The target is an anthranilate synthase component I family protein from Microbacteriaceae.

Target sequence: MHYSHQAQLSEITGLPVLGESSVTFWTSNAPHIIAARDDAGWSLLESTGSLVGEFVSDNGGFTIVSDDGDAVERFDNWRSAVRHILRRGLRAA

Starting nanobody, numbered sequentially along the chain: EVQLVESGGGLVQAGGSLRLSCVASGISIENSILAWYRQPPGNERDWVATINRDGTVDADSVKGRFTVSRDNAKNTLYLQMNSLEPEDTATYYCWDILKNIWGQGTLVTVSS

In silico complex, binder last:
Amino acid sequence: MHYSHQAQLSEITGLPVLGESSVTFWTSNAPHIIAARDDAGWSLLESTGSLVGEFVSDNGGFTIVSDDGDAVERFDNWRSAVRHILRRGLRAA
Amino acid sequence: EVQLVESGGGLVQAGGSLRLSCVASGISIENSILAWYRQPPGNERDWVATINRDGTVDADSVKGRFTVSRDNAKNTLYLQMNSLEPEDTATYYCWDILKNIWGQGTLVTVSS
Repeated sequence: MHYSHQAQLSEITGLPVLGESSVTFWTSNAPHIIAARDDAGWSLLESTGSLVGEFVSDNGGFTIVSDDGDAVERFDNWRSAVRHILRRGLRAA
Repeated sequence: EVQLVESGGGLVQAGGSLRLSCVASGISIENSILAWYRQPPGNERDWVATINRDGTVDADSVKGRFTVSRDNAKNTLYLQMNSLEPEDTATYYCWDILKNIWGQGTLVTVSS
């Protein structure tokens, strides 16, 4: 690992903005990356670049979307959406 | 137009070292998520390492032997490969993950 600190999801203060650096956080010993896809959408990636899930902002909340673009589940805050994707991705692997 | 071009591959003896370059155009690598992948002959592409602005993560198979770095002024990503083994023989690619753009690859052959 070449990071000075392995940030936890709770330490990430905000979502990345399109065109700016992605953010990295750790779950247990596995790093994950959140990156903006557009002004209202984000990808959650494994360190390999494999897509774990995506979510979009809408009407003051965040919606997890499937690979087909279908809405899966809505959350009031983005950390809850990310945690849900990680829980689902680990089981669906 | 976004383009990635790898170079620096060649034939090297086991235990030797080699540095690969990936020159980018049409993007700034400073804020990009870039990865090195390799494809051994007759096999699928294997992840080697990923870099973003905050740091790097390496595959266990290359940890301690390979180092990823970048030179933002030259818009170039590097892969320093030390203690090379015959199993490192592969075509090495750089990849811009979000734009889904791959370079054409550079061949590394590690001989006994």

Every structure and every effect on binding described here comes from computation, not from experiment.

The first design combines Asn52→Arg and Asp58→Arg in the binder's CDR2, and ranks far lower than the starting sequence. Asn52 hydrogen-bonds to the target's Tyr3, Ser22 and Thr24, and Asp58 to its His2. With the arginines, no reliable complex emerges. Long, positively charged side chains may not fit these sites, though either mutation could be responsible.

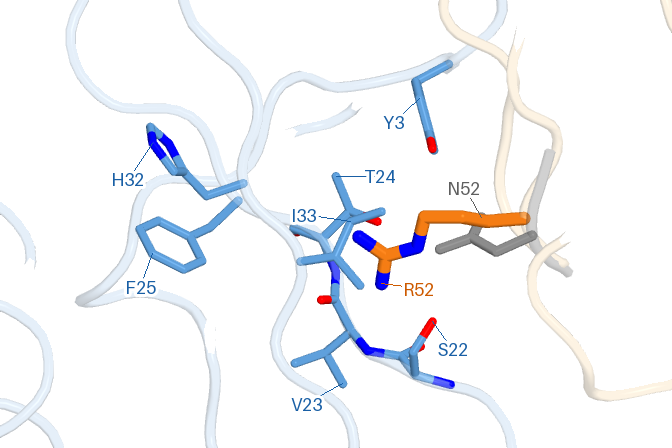
Asn52→Arg overlaid on the parent's pose near target Tyr3, Ser22 and Thr24, with the old side chain gray, the new one orange and target residues blue. The close-ups each come from a single predicted structure, whose polar contacts are dashed; a bond that most other predictions lack is treated as absent in the text.

Gly55→Asn, also in CDR2, is predicted to diminish binding. The glycine only grazes the target's His2 and Tyr3, whereas asparagine rests against its Thr24 and Trp26. Elsewhere, binder Asn31 trades contact with target Glu20 for a hydrogen bond to Ser21, Asn52 loses its bond to target Ser22, and Val57 leaves target Tyr3. Making room for a side chain seems to unsettle the neighbors.

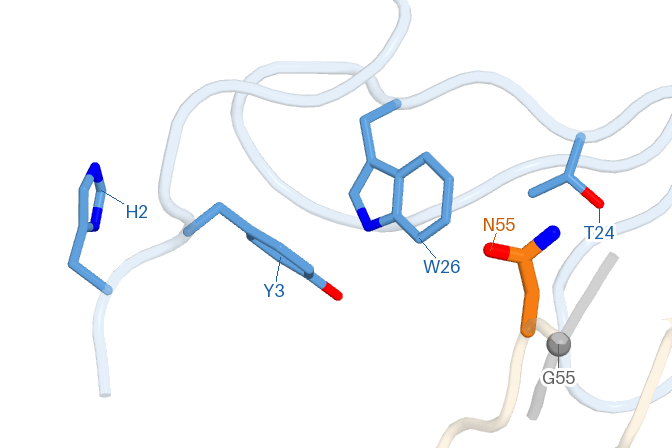
Gly55→Asn with target His2, Tyr3, Thr24 and Trp26.

With Asn31→Ala in CDR1, the design scores far below the parent sequence. Asparagine lies against the target's Glu20, and the alanine version cannot be placed with confidence. A methyl group may be too short to maintain that contact.

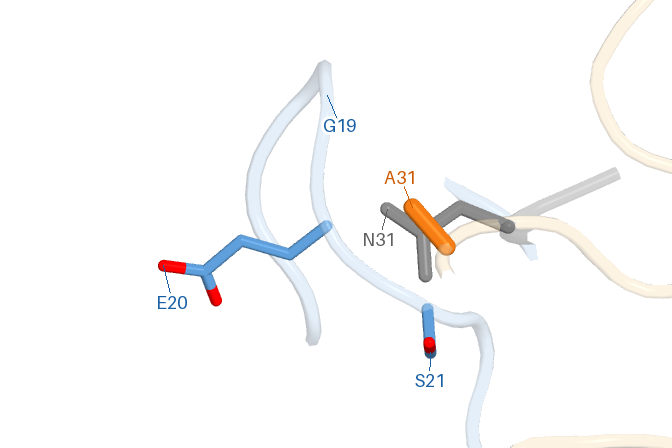
Asn31→Ala beside target Gly19, Glu20 and Ser21.

Val57→Phe in CDR2 is predicted to boost binding. Valine touches the target's Tyr3, Pro31 and Ser47; phenylalanine keeps these and also reaches Met1, Thr24 and Trp26, although binder Thr56 loses contact with target His2. The larger hydrophobic side chain probably covers this partly aromatic patch more fully. This design becomes the parent sequence.

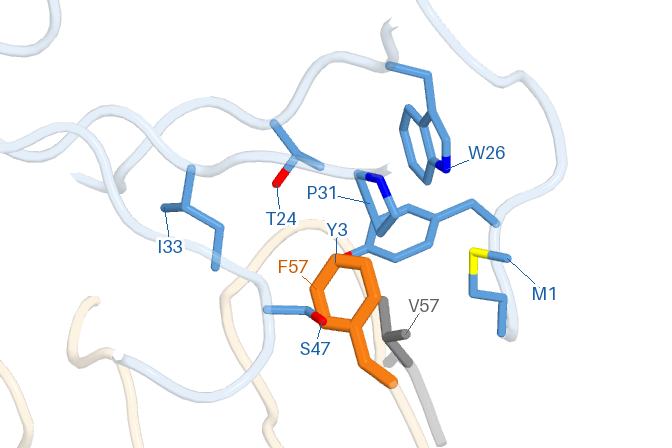
Val57→Phe among target Met1, Tyr3, Thr24, Trp26, Pro31 and Ser47.

Changing the binder's Ile33→Ser in CDR1 ranks far lower. The isoleucine sits against the target's Ser22 and the target's own Ile33, while serine leaves the binding mode unresolved. A small polar group likely cannot replace the hydrophobic contact between the isoleucines.

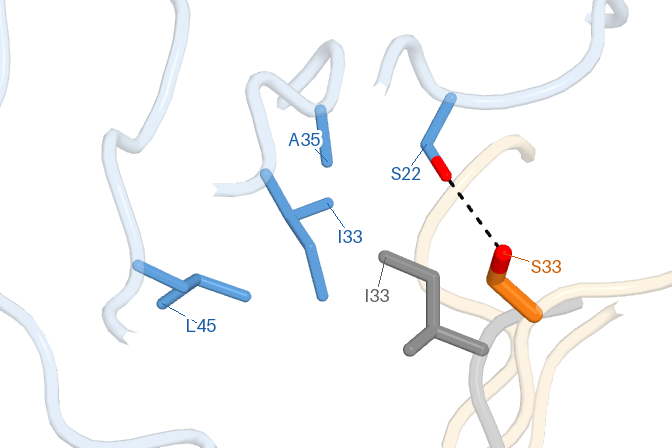
Binder Ile33→Ser facing target Ser22 and Ile33.

Together, Gly55→Lys and Phe57→Met score far below the parent sequence. In the parent, the Gly55 backbone hydrogen-bonds to target Tyr3 and Phe57 covers the patch around target Trp26 and Pro31. The variant has no dependable pose. The earlier asparagine result makes position 55 a suspect, but methionine is not tested alone.

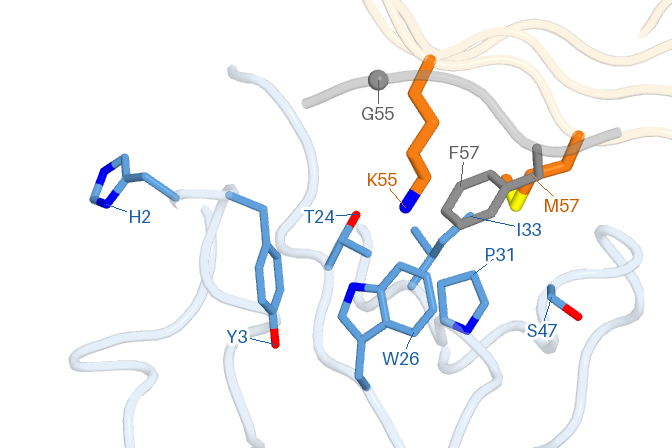
Phe57→Met and Gly55→Lys near target Tyr3, Trp26 and Pro31.

Pairing Phe57→Asn with Ile97→Thr in CDR3 is predicted to diminish binding sharply. Phe57 lies on the target's Tyr3, Trp26 and Pro31, and Ile97 on its Gly49; the new contacts cannot be modelled reliably. Both mutations make a hydrophobic contact residue more polar, which plausibly explains the drop.

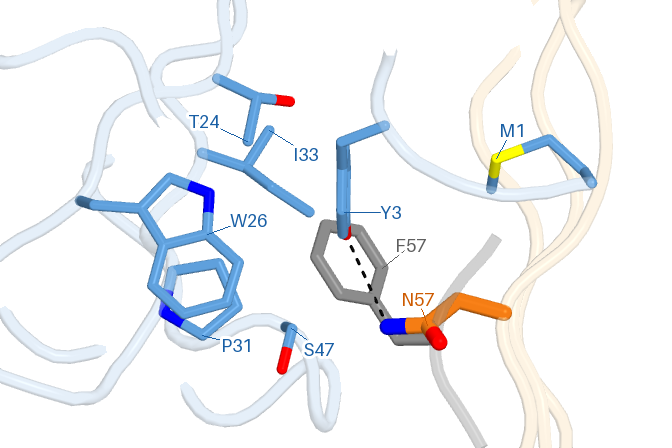
Phe57→Asn with target Tyr3, Trp26, Pro31 and Ser47.

The binder carrying Ile33→Ser and Ile97→Ser ranks far lower. The isoleucines meet target Ser22 and Ile33, and target Gly49, respectively, and the serine version finds no convincing placement. Since Ile33→Ser alone already does this, we learn little about position 97.

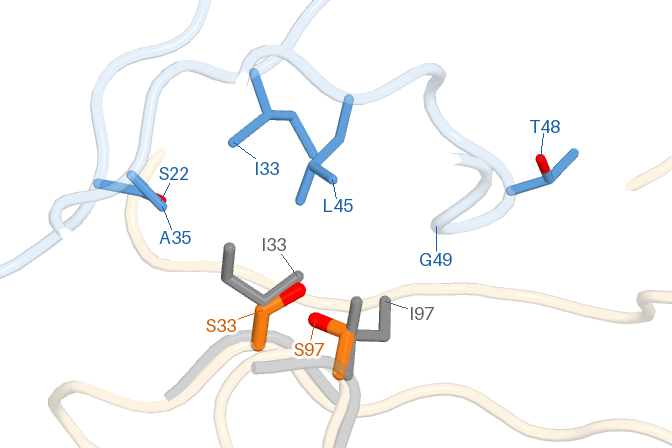
Binder Ile33→Ser and Ile97→Ser overlaid on the parent's pose, near target Ser22, Ile33 and Gly49.

Leu98→Met in CDR3 scores above the parent sequence. Leucine contacts only the target's Ala35, whereas methionine extends to Arg37 and Ser43 as well. Its longer, unbranched side chain can presumably lie along these strand residues, including the nonpolar stem of the arginine. Met98 joins Phe57 in the parent sequence.

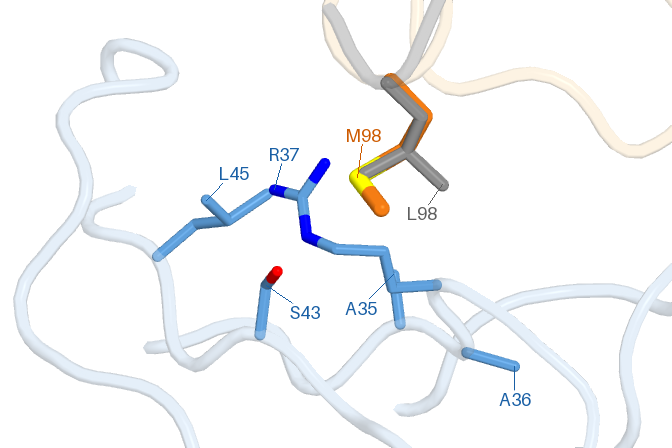
Leu98→Met beside target Ala35, Arg37 and Ser43.

A large loss of binding is predicted for the binder's Ile33→Leu with Asp54→Gly in CDR2. Ile33 meets target Ser22 and Ile33, while Asp54 now leans on target Tyr3 and hydrogen-bonds to the side chain and backbone of Thr24. The variant's position is uncertain. Glycine removes the carboxylate and leucine shifts the side chain's branch point, and either could matter.

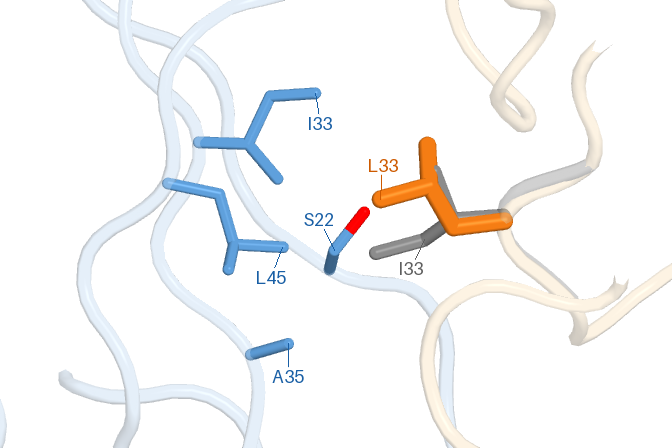
Binder Ile33→Leu overlaid on the parent's pose, with target Ser22, Ile33, Ala35 and Leu45.

Asn31→Tyr ranks about level with the parent sequence. Asparagine at this stage touches target Glu20 and Ser21, and tyrosine keeps only Glu20. Binder Arg53 gains a hydrogen bond to target Ser21, while Thr56 loses a backbone bond with target His2, so the changes may cancel. Unlike alanine, tyrosine preserves the Glu20 contact, but the parent keeps Asn31.

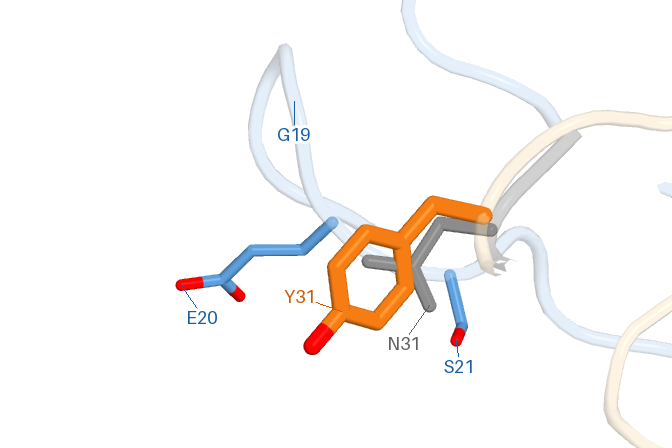
Asn31→Tyr next to target Gly19, Glu20 and Ser21.

The design with Thr50→Ile in CDR2 and Ile97→Pro scores far below the parent sequence. Thr50 hydrogen-bonds to the backbone of target Ser47 and Ile97 rests on target Gly49; no trustworthy complex is obtained once both change. Isoleucine lacks threonine's hydroxyl, and proline may distort CDR3.

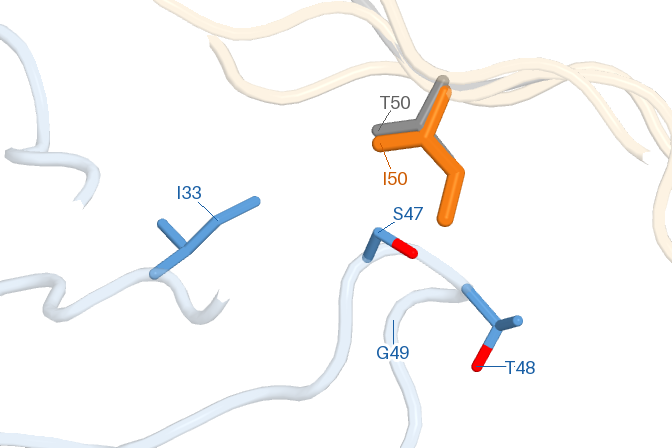
Thr50→Ile overlaid on the parent's pose, near target Ser47, Thr48 and Gly49.

Thr50→His plus Asp54→Ile is predicted to diminish binding greatly. The original residues hydrogen-bond to target Ser47 and Thr24, respectively, and their replacements yield no settled pose. Histidine may be too bulky to mimic threonine, and an isoleucine side chain cannot hydrogen-bond, but the two effects are not separated.

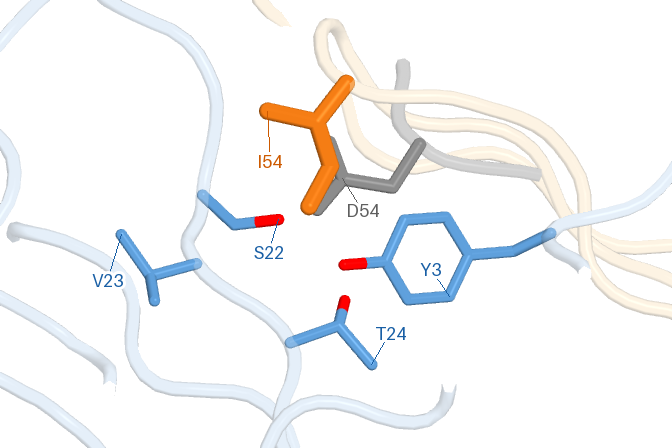
Asp54→Ile with target Tyr3, Ser22 and Thr24.

Introducing Asp54→Leu and Met98→Ala puts the design far lower in rank. Asp54 engages target Tyr3 and Thr24, and Met98 spans target Ala35, Arg37 and Ser43. The variant cannot be positioned reliably, perhaps because it gives up both a polar anchor and the reach of methionine.

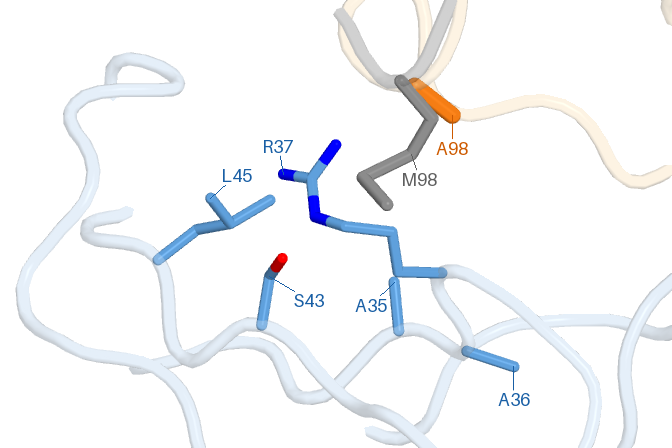
Met98→Ala overlaid on the parent's pose, beside target Ala35, Arg37 and Ser43.

On its own, Asn52→Tyr scores far below the parent sequence. Asparagine hydrogen-bonds to target Tyr3, Ser22 and Thr24, whereas tyrosine gives no credible arrangement. The ring is probably too large for this site, which would also fit the earlier arginine design.

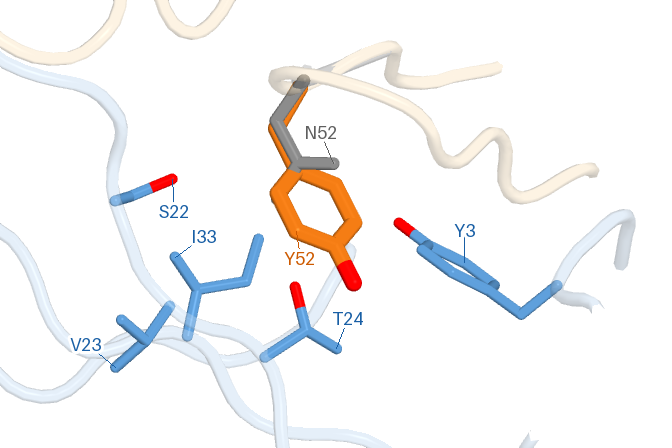
Asn52→Tyr overlaid on the parent's pose, among target Tyr3, Ser22 and Thr24.

For Asn31→Arg with Ile97→Lys, the prediction is greatly diminished binding. Asn31 touches target Glu20 and Ser21, and Ile97 covers target Gly49. Although arginine might be expected to pair with Glu20, no well-defined complex appears. Lysine's charge at a nonpolar contact could be the cause, but the arginine cannot be ruled out.

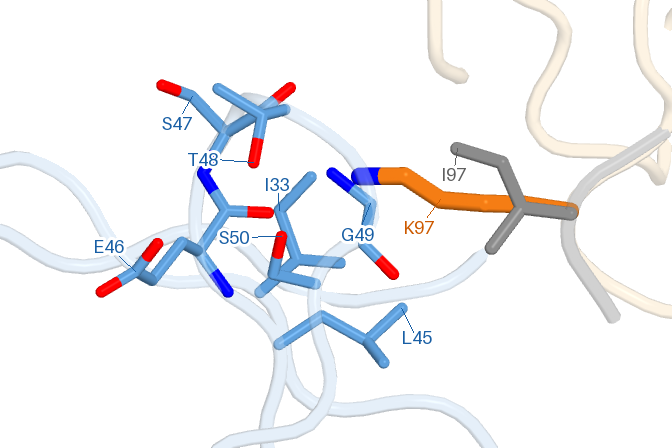
Ile97→Lys overlaid on the parent's pose, near target Ser47, Thr48 and Gly49.

Asn52→Thr combined with Phe57→Leu ranks higher than the parent sequence. Threonine keeps the hydrogen bond to target Tyr3 but drops those to Ser22 and Thr24. Leucine retains target Tyr3, Pro31 and Ser47 and gives up Met1 and Trp26. These thinner contacts do not explain the gain, and neither mutation can take the credit alone. Both are kept.

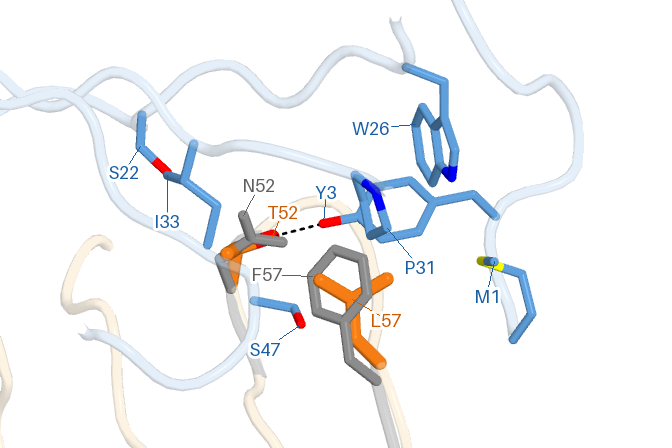
Phe57→Leu and Asn52→Thr with target Tyr3, Ser22, Trp26, Pro31 and Ser47.

This design is the best overall. It carries Asn52→Thr, Phe57→Leu (originally valine) and Leu98→Met, ranks far higher than the start, and has a confidently predicted interface.

Final sequence: EVQLVESGGGLVQAGGSLRLSCVASGISIENSILAWYRQPPGNERDWVATITRDGTLDADSVKGRFTVSRDNAKNTLYLQMNSLEPEDTATYYCWDIMKNIWGQGTLVTVSS

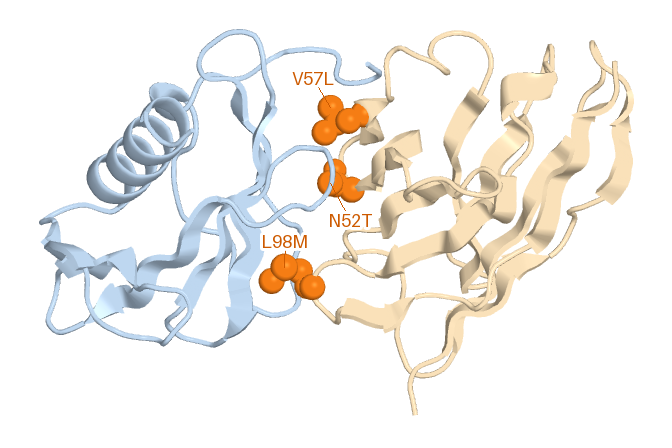
The final complex, with the target pale blue, the binder pale orange and side chains that differ from the start as orange spheres.

Against this target, the predictions favor hydrophobic contacts set among compact polar residues. The binder's Ile33 belongs against the target's Ile33, position 57 suits leucine or phenylalanine over target Tyr3, Pro31 and Ser47, and position 98 prefers methionine reaching from target Ala35 to Arg37 and Ser43. Position 52 calls for a small side chain, threonine or asparagine, that hydrogen-bonds to target Tyr3. Position 31 accepts asparagine or tyrosine against target Glu20.

Binder Thr50, bonded to the target's Ser47 backbone, Asp54 on target Tyr3 and Ile97 on target Gly49 look worth keeping, though they change only in paired mutations. Binder Tyr37, Trp47, Arg53 and Trp95 also contact the target, at Thr48, Ser47, Ser21 and Gly49, but go untested. The predictions argue against bulk at binder position 52, replacing Gly55, serine at 33 and alanine at 31. Every design that adds arginine or lysine also ranks far lower, although always with a second mutation present.